Researcher: The surface this minibinder covers has a largely hydrophobic helix ending in arginines, neighbouring strands bearing tryptophans, and further basic residues nearby. It belongs to a pyridoxamine 5'-phosphate oxidase N-terminal domain-containing protein from Actinomycetes.

Target: MPSQEDLTNPNYLLVTTRKRDGSTVPTPVWVVREGADLVIWTVRDSGKVKRIRNDPRVTVAPCDARGNPTGPASPATARLLDDAESDRGRKRIQRKYGAMGWLVVQGSRLRRGTTGTICVAITPDAPEEHS

Starting binder, 84 residues: SEEERNEKFKKIMLKLVEETGTDSAKKMLKVFEKMSAKEVDEFWDAFEVIMGYGFEPKSPKELEKEVRKSEKIIKKVMKKVKKL

Folding the sequences together gives this model.
Amino acid sequence: MPSQEDLTNPNYLLVTTRKRDGSTVPTPVWVVREGADLVIWTVRDSGKVKRIRNDPRVTVAPCDARGNPTGPASPATARLLDDAESDRGRKRIQRKYGAMGWLVVQGSRLRRGTTGTICVAITPDAPEEHS
Amino acid sequence: SEEERNEKFKKIMLKLVEETGTDSAKKMLKVFEKMSAKEVDEFWDAFEVIMGYGFEPKSPKELEKEVRKSEKIIKKVMKKVKKL
């Protein structure tokens, strides 16, 4: 049985986004799962959000806090979530990290407002569906 | 203002204590009550670095430096919490 704990509930995800010139930008971020998706929470005006808006193709790998990969990279598609979906993502952060998660979400609401942040769903690209 | 933001944040911390009632939440409130607005902002900036939330390092060396700095800030606050 493969180790699903690393893929099921990683603490950090190295999300590699693409610039217009074809170069890539790896950023380690906290991550939670929602069903088949990996969900991250970030600043709406961040560079990663701007890059995803331009090109939703990303690569993801589990990593440590310093961005060193701890498992293989996989292609994936990022989707910027709407307000209701982002509220659910923030609630998952709160639930995963308890009182500290709740505190971080409330602090972000005060510092940046609800619309200053956004969640991003990252869906691993489907394996070949052709038989 | 910075003072108004801090007062609102302290009210949120009181609500956290009321809703969860955990010893950890109560200890966090006591520590934050003694922190200046600048110290509270530093704590949140450090947390944003650690979460990867809005920080985009220019190099692996910058990432390492900022994570170490942020870890020290968070550890200092959490050490005060644990001593309570």
């Amino acid at each position: 049985m493969p180790s699903q704990e690393d893929l099921t509930n990683p603490n950090y995800l190295l999300v590699t986004t693409r610039k217009r010139d074809g170069s890539t930008v790896p950023t380690p971020v906290w991550v939670v799962r929602e069903g088949a998706d990996l969900v991250i929470w970030t600043v709406r005006d961040s560079g990663k959000v701007k890059r995803i808006r331009n090109d939703p193709r990303v690569t993801v790998a589990p990593c440590d806090a310093r961005g060193n990969p701890t498992g293989p990279a996989s292609p994936a598609t990022a989707r910027l979530l709407d307000d209701a979906e982002s509220d659910r993502g923030r609630k998952r952060i709160q639930r995963k990290y308890g009182a500290m998660g709740w505190l971080v979400v409330q602090g972000s609401r005060l510092r940046r407002g609800t619309t200053g942040t956004i969640c991003v769903a990252i869906t691993p690209d489907a394996p070949e569906e052709h038989s | 203002s910075e003072e108004e933001r801090n007062e609102k944040f302290k009210k949120i911390m009181l609500k956290l204590v009321e809703e969860t009632g955990t010893d950890s939440a109560k200890k966090m409130l006591k520590v934050f009550e003694k922190m200046s607005a600048k110290e509270v902002d530093e704590f949140w900036d450090a947390f944003e670095v650690i979460m990867g939330y809005g920080f985009e390092p220019k190099s692996p060396k910058e990432l390492e430096k900022e994570v170490r700095k942020s870890e020290k800030i968070i550890k200092k606050v959490m050490k005060k919490v644990k001593k309570l």

Modeller: All the structures and binding effects here are computed predictions, not measurements. Each trial makes substitutions in the binder and is compared with the working design, the best so far.

Researcher: I'm thinking about L16I+Y53E. Binder L16 touches target W102, while loop residue Y53 lies against target W41, T42, V43, R112 and T117 and makes hydrogen bonds there. Worth it?

Modeller: Probably not; binding is predicted to fall. No reliable bound arrangement emerges. Putting a charge in a largely nonpolar site may be costly, though L16I could contribute.

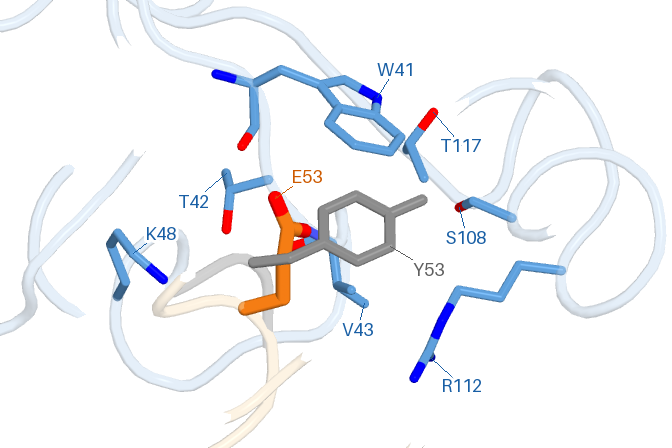
Binder Y53E beside target W41, V43 and R112, with the old side chain gray, the new one orange and target residues blue. Dashes in these pictures mark polar contacts in a single prediction; only those that persist from model to model count as bonds in the text.

Researcher: Is K8E likely to strengthen binding? K8, in the binder's first helix, has no lasting target contact.

Modeller: No, it is predicted to be neutral. E8 makes no lasting contact either, which may explain that, although binder E56 gains a salt bridge to target K48.

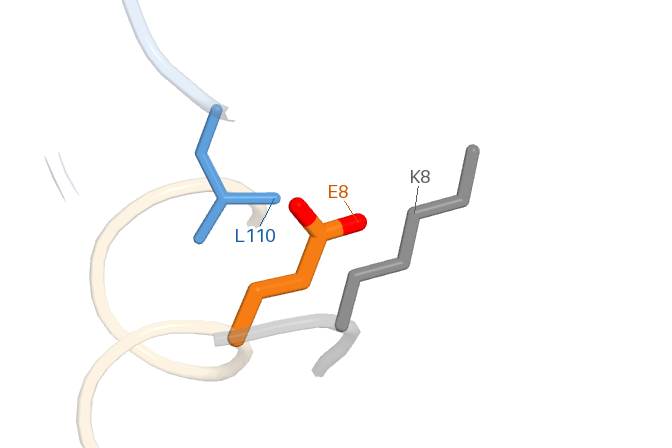
Binder K8E, shown with target L110.

Researcher: Is E56Y worth pursuing? Binder loop residue E56 hydrogen-bonds to the backbone of target G47 and K48 and forms a salt bridge with R51.

Modeller: No, it is expected to bind worse. Its placement is uncertain, but a bulky, neutral ring probably cannot replace a carboxylate that suits both the backbone and the arginine.

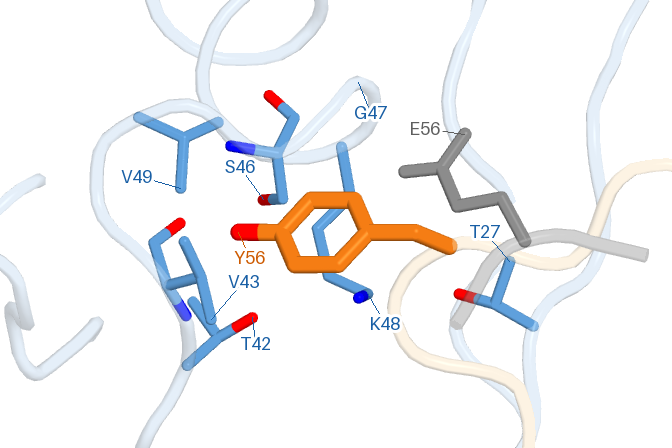
Binder E56Y laid onto the earlier design's pose, near target S46, G47 and K48.

Researcher: What about D41Y+D45Y+E48Y in the binder's third helix? D41 grazes target R111, D45 forms a salt bridge with it, and E48 pairs with both R111 and R112.

Modeller: Probably not worthwhile; weaker binding is predicted, with no dependable pose. Removing all these acids plausibly spoils the charge match with the arginines, but no single substitution can be blamed.

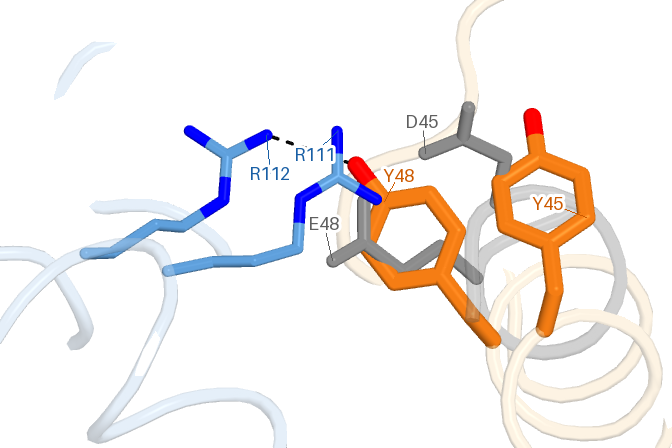
Binder E48Y and D45Y with target R111 and R112.

Researcher: Is F9L+E56L+M78R likely to help? Binder F9 rests against target G107 and L110, E56 engages target G47, K48 and R51, and M78, in the fourth helix, skims target M100.

Modeller: No, it is predicted to weaken binding. The new contacts are unresolved. Losing the acid at binder position 56 would fit the E56Y result, though the other substitutions may matter.

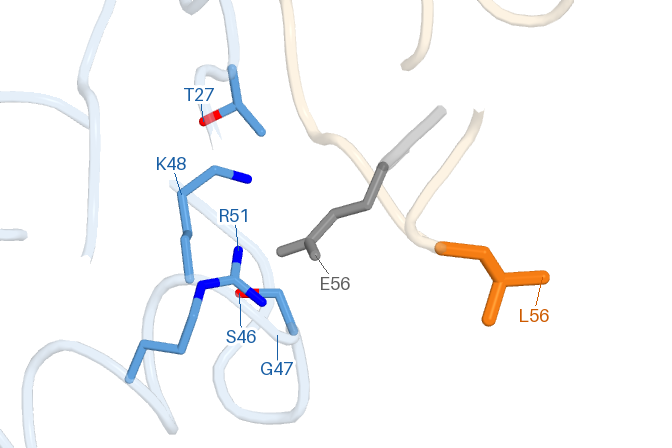
Binder E56L laid onto the earlier design's pose, near target G47, K48 and R51.

Researcher: Is W44F+Y53F worth pursuing? W44, in the binder's third helix, touches target L103, V104, G107 and R111. Binder Y53 hydrogen-bonds to target T42, V43 and S108.

Modeller: Yes, it binds better in the predictions and becomes the working design. F44 loses target V104, while F53 keeps the ring's packing without those hydrogen bonds. Binder F32 and F43 now reach target L103. The smaller F44 may let its neighbours settle closer, but neither substitution is isolated.

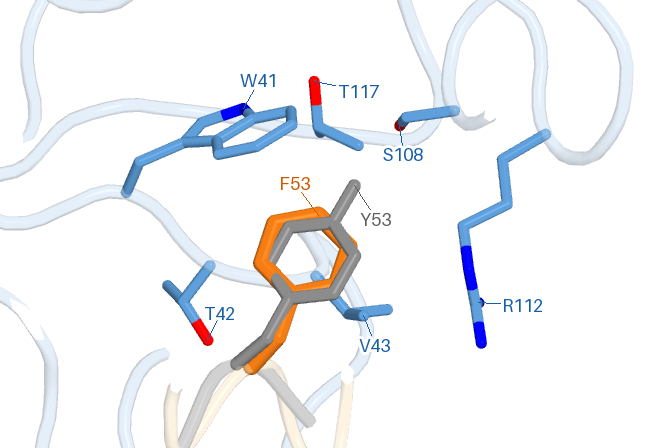
Binder Y53F among target W41, V43, S108 and R112.

Researcher: I'm considering E48K+F55K+E64D. Binder E48 pairs with target R111 and R112, loop residue F55 brushes target T27, and E64, in the fourth helix, pairs with target R66. Worth it?

Modeller: Probably not; a large fall in binding is predicted. The binder cannot be placed reliably. Extra lysines facing a basic surface may contribute, but the individual effects are unclear.

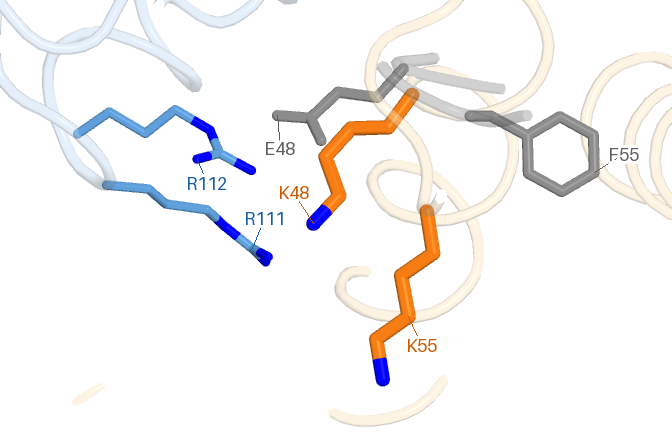
Binder E48K and F55K, shown with target R111 and R112.

Researcher: Is F9M+D41G+F47D likely to strengthen binding? Binder F9 now touches target L103, and D41 bonds to target R111. Third-helix F47 sits against target W30, M100 and V104.

Modeller: No, the prediction is weaker binding. M9 shifts to target L110 and R111, G41 hardly reaches R111, and D47 loses W30. An acid probably suits that hydrophobic patch poorly, and glycine may also loosen the helix.

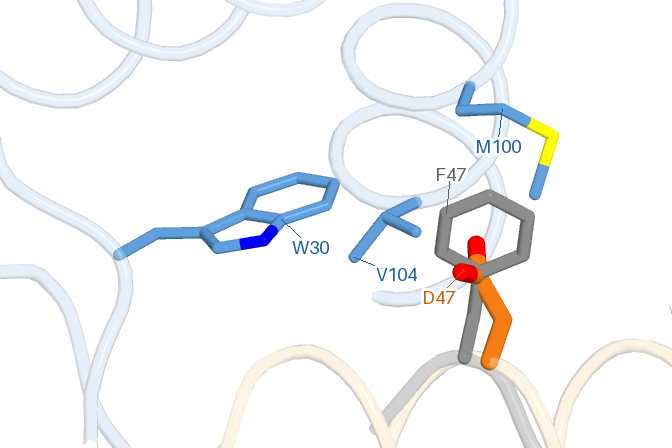
Binder F47D with target W30, M100 and V104.

Researcher: Is E48R+E64K worth pursuing? It reverses the binder charges that pair with target R111, R112 and R66.

Modeller: Not for binding; the computed result is about the same. Those salt bridges vanish, R48 sits near target R112, and K64 makes only glancing contact. New packing by binder F9 and M13 along the target helix may compensate, so these acids appear replaceable.

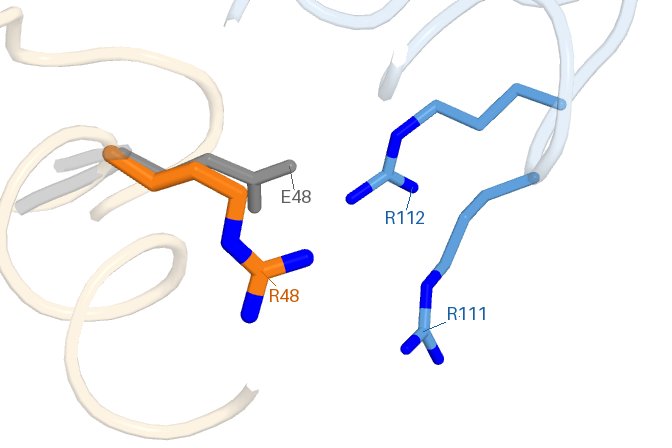
Binder E48R beside target R111 and R112.

Researcher: How about I12E+I50E+M51P? First-helix I12 touches target W102, Q106 and L110. In the third helix, the backbones of I50 and M51 hydrogen-bond to target Y12 and W30 respectively, and M51 nestles against target W30, W41 and V104.

Modeller: Not for binding; no change is expected. E12 only grazes target L110, and E50 bonds to target Y12 and touches W30. P51 retains only its packing with W30, and proline has no backbone NH to donate. Gains and losses could be cancelling.

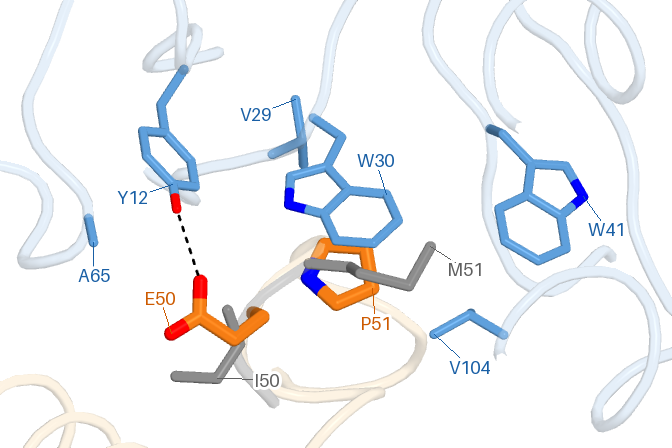
Binder M51P and I50E near target Y12, W30 and W41.

Researcher: Is F53L likely to strengthen binding? The binder's ring contacts target W41, T42, V43, R112 and T117.

Modeller: No, it is modelled as neutral. L53 loses target R112 and T117 but keeps the rest, with backbone hydrogen bonds to T42 and V43. A nonaromatic hydrophobic side chain seems sufficient.

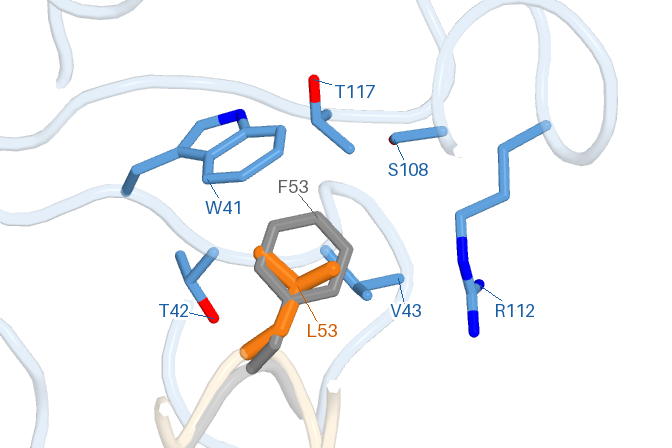
Binder F53L among target W41, T42, V43 and T117.

Researcher: Is R5E+M51K+E56D worth pursuing? First-helix R5 skims target R111, M51 holds target W30, W41 and V104, and E56 engages target G47, K48 and R51.

Modeller: Not for binding, which is predicted to stay level. E5 has no stable contact. K51 loses the backbone bond to target W30 but still touches it and bonds to target Y12. D56 preserves the glutamate's contacts, suggesting that the carboxylate matters more than the length.

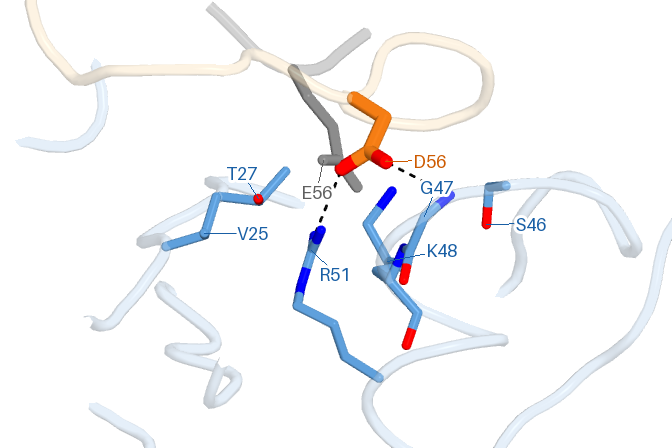
Binder E56D with target G47, K48 and R51.

Researcher: I'm thinking about I12E alone, replacing the binder isoleucine against target W102, Q106 and L110. Worth it?

Modeller: Probably, yes. A large gain in binding is predicted, and this becomes the working design. E12 touches only target L110. Binder F9 moves to target R111 and binder M13 gains target Q106 and L110, while some packing against target L103 is lost. The first helix may sit better, though the contacts don't explain so large a gain. It also suggests that I50E+M51P offset the benefit earlier.

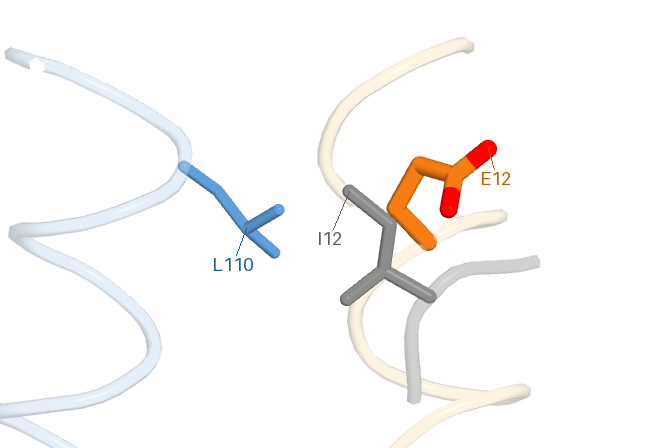
Binder I12E near target L110, with the old binder laid onto the new pose.

Researcher: Is S24F+F53Y likely to help? S24, in the binder's second helix, just reaches target A99, and F53 fills the site by target W41 and S108.

Modeller: No, it is expected to be neutral. F24 covers target A99, M100 and L103, and Y53 regains its hydrogen bonds. The contacts don't explain why these additions bring no gain.

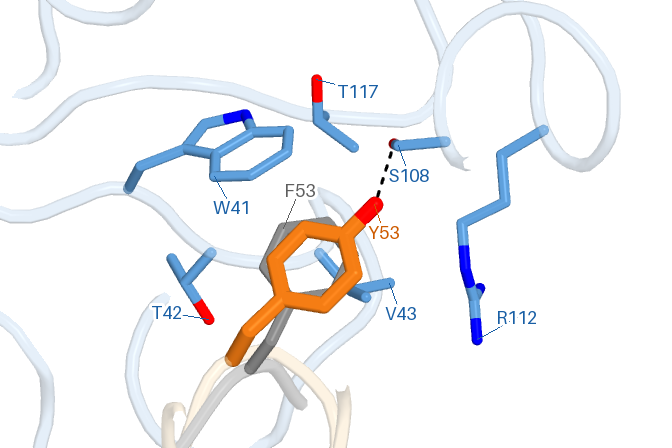
Binder F53Y with target T42, V43, S108 and R112.

Researcher: Is F53Y+R68D worth pursuing? Binder F53 occupies that same site, and fourth-helix R68 sits close to the like charge of target R66.

Modeller: Not for binding; the prediction is essentially unchanged. D68 forms a salt bridge with target R66, but binder E64 loses its packing there. Y53 gains target V104 and backbone hydrogen bonds while losing R112. These exchanges may balance.

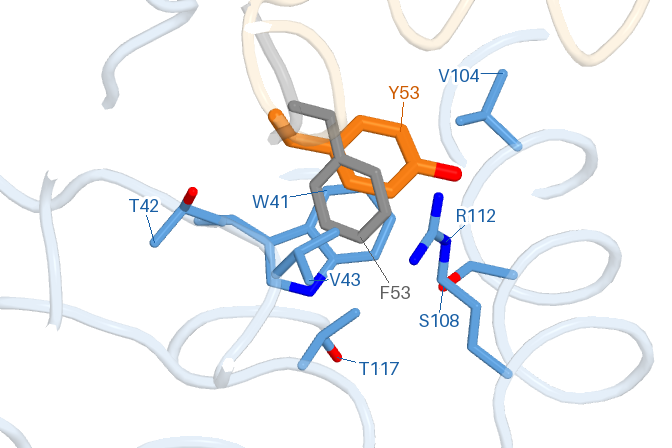
Binder F53Y with target W41, V104, S108 and R112.

Researcher: What about V17L+S24F+D41R? First-helix V17 touches target W102, S24 brushes target A99, and D41 has a salt bridge and a backbone hydrogen bond to target R111. Worth it?

Modeller: Probably, yes. Binding is predicted to improve, so this becomes the working design. L17 keeps target W102, F24 spans target A99, M100, W102 and L103, and binder T20 also reaches W102. R41 scarcely meets target R111. Fuller hydrophobic cover may outweigh the lost salt bridge, but S24F was neutral alongside F53Y, so the credit stays with the combination.

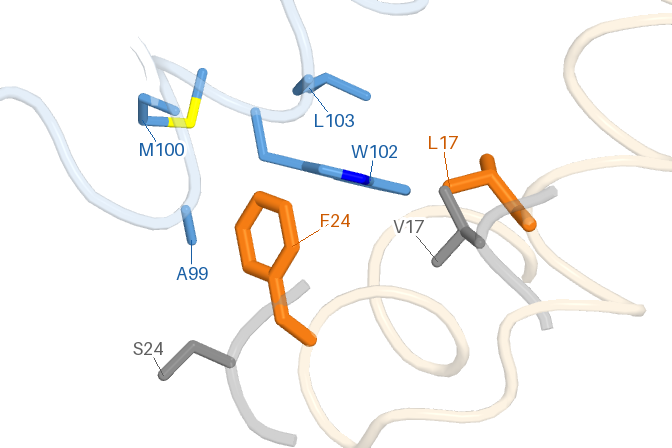
Binder S24F and V17L against target A99, M100, W102 and L103.

Researcher: Which design is best overall?

Modeller: That one, carrying I12E+V17L+S24F+D41R+W44F+Y53F. It is predicted to bind far better than the start, with a confidently modelled interface.

Final binder: SEEERNEKFKKEMLKLLEETGTDFAKKMLKVFEKMSAKEVREFFDAFEVIMGFGFEPKSPKELEKEVRKSEKIIKKVMKKVKKL

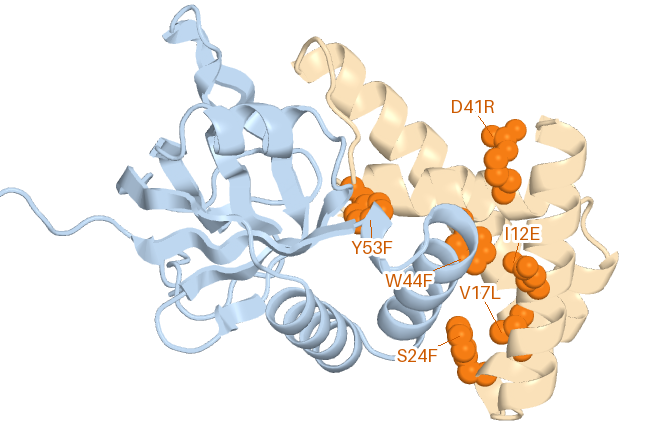
The whole final complex, with the target pale blue, the binder pale orange and side chains that differ from the start as orange spheres.

Researcher: So what does this target want from a binder?

Modeller: The predictions favor hydrophobic cover over the target helix from A99 to L110, supplied by binder F9, M13, L16, L17, F24, M28, F43 and F44. Beside that cover, binder position 12 does much better with glutamate than isoleucine. Binder F47 and M51 meet target W30 and V104, and position 53 suits phenylalanine, leucine or apparently tyrosine against target W41.

They also favor an acid at binder position 56, facing target G47, K48 and R51. Binder D45, E48, E64 and E71 pair with target arginines, though not every salt bridge is needed. The clearest thing to avoid is tyrosine at 56. Evidence from combined substitutions also argues against leucine there, acids at 47 or 53, lysines at both 48 and 55, and replacing the acids at 41, 45 and 48 together.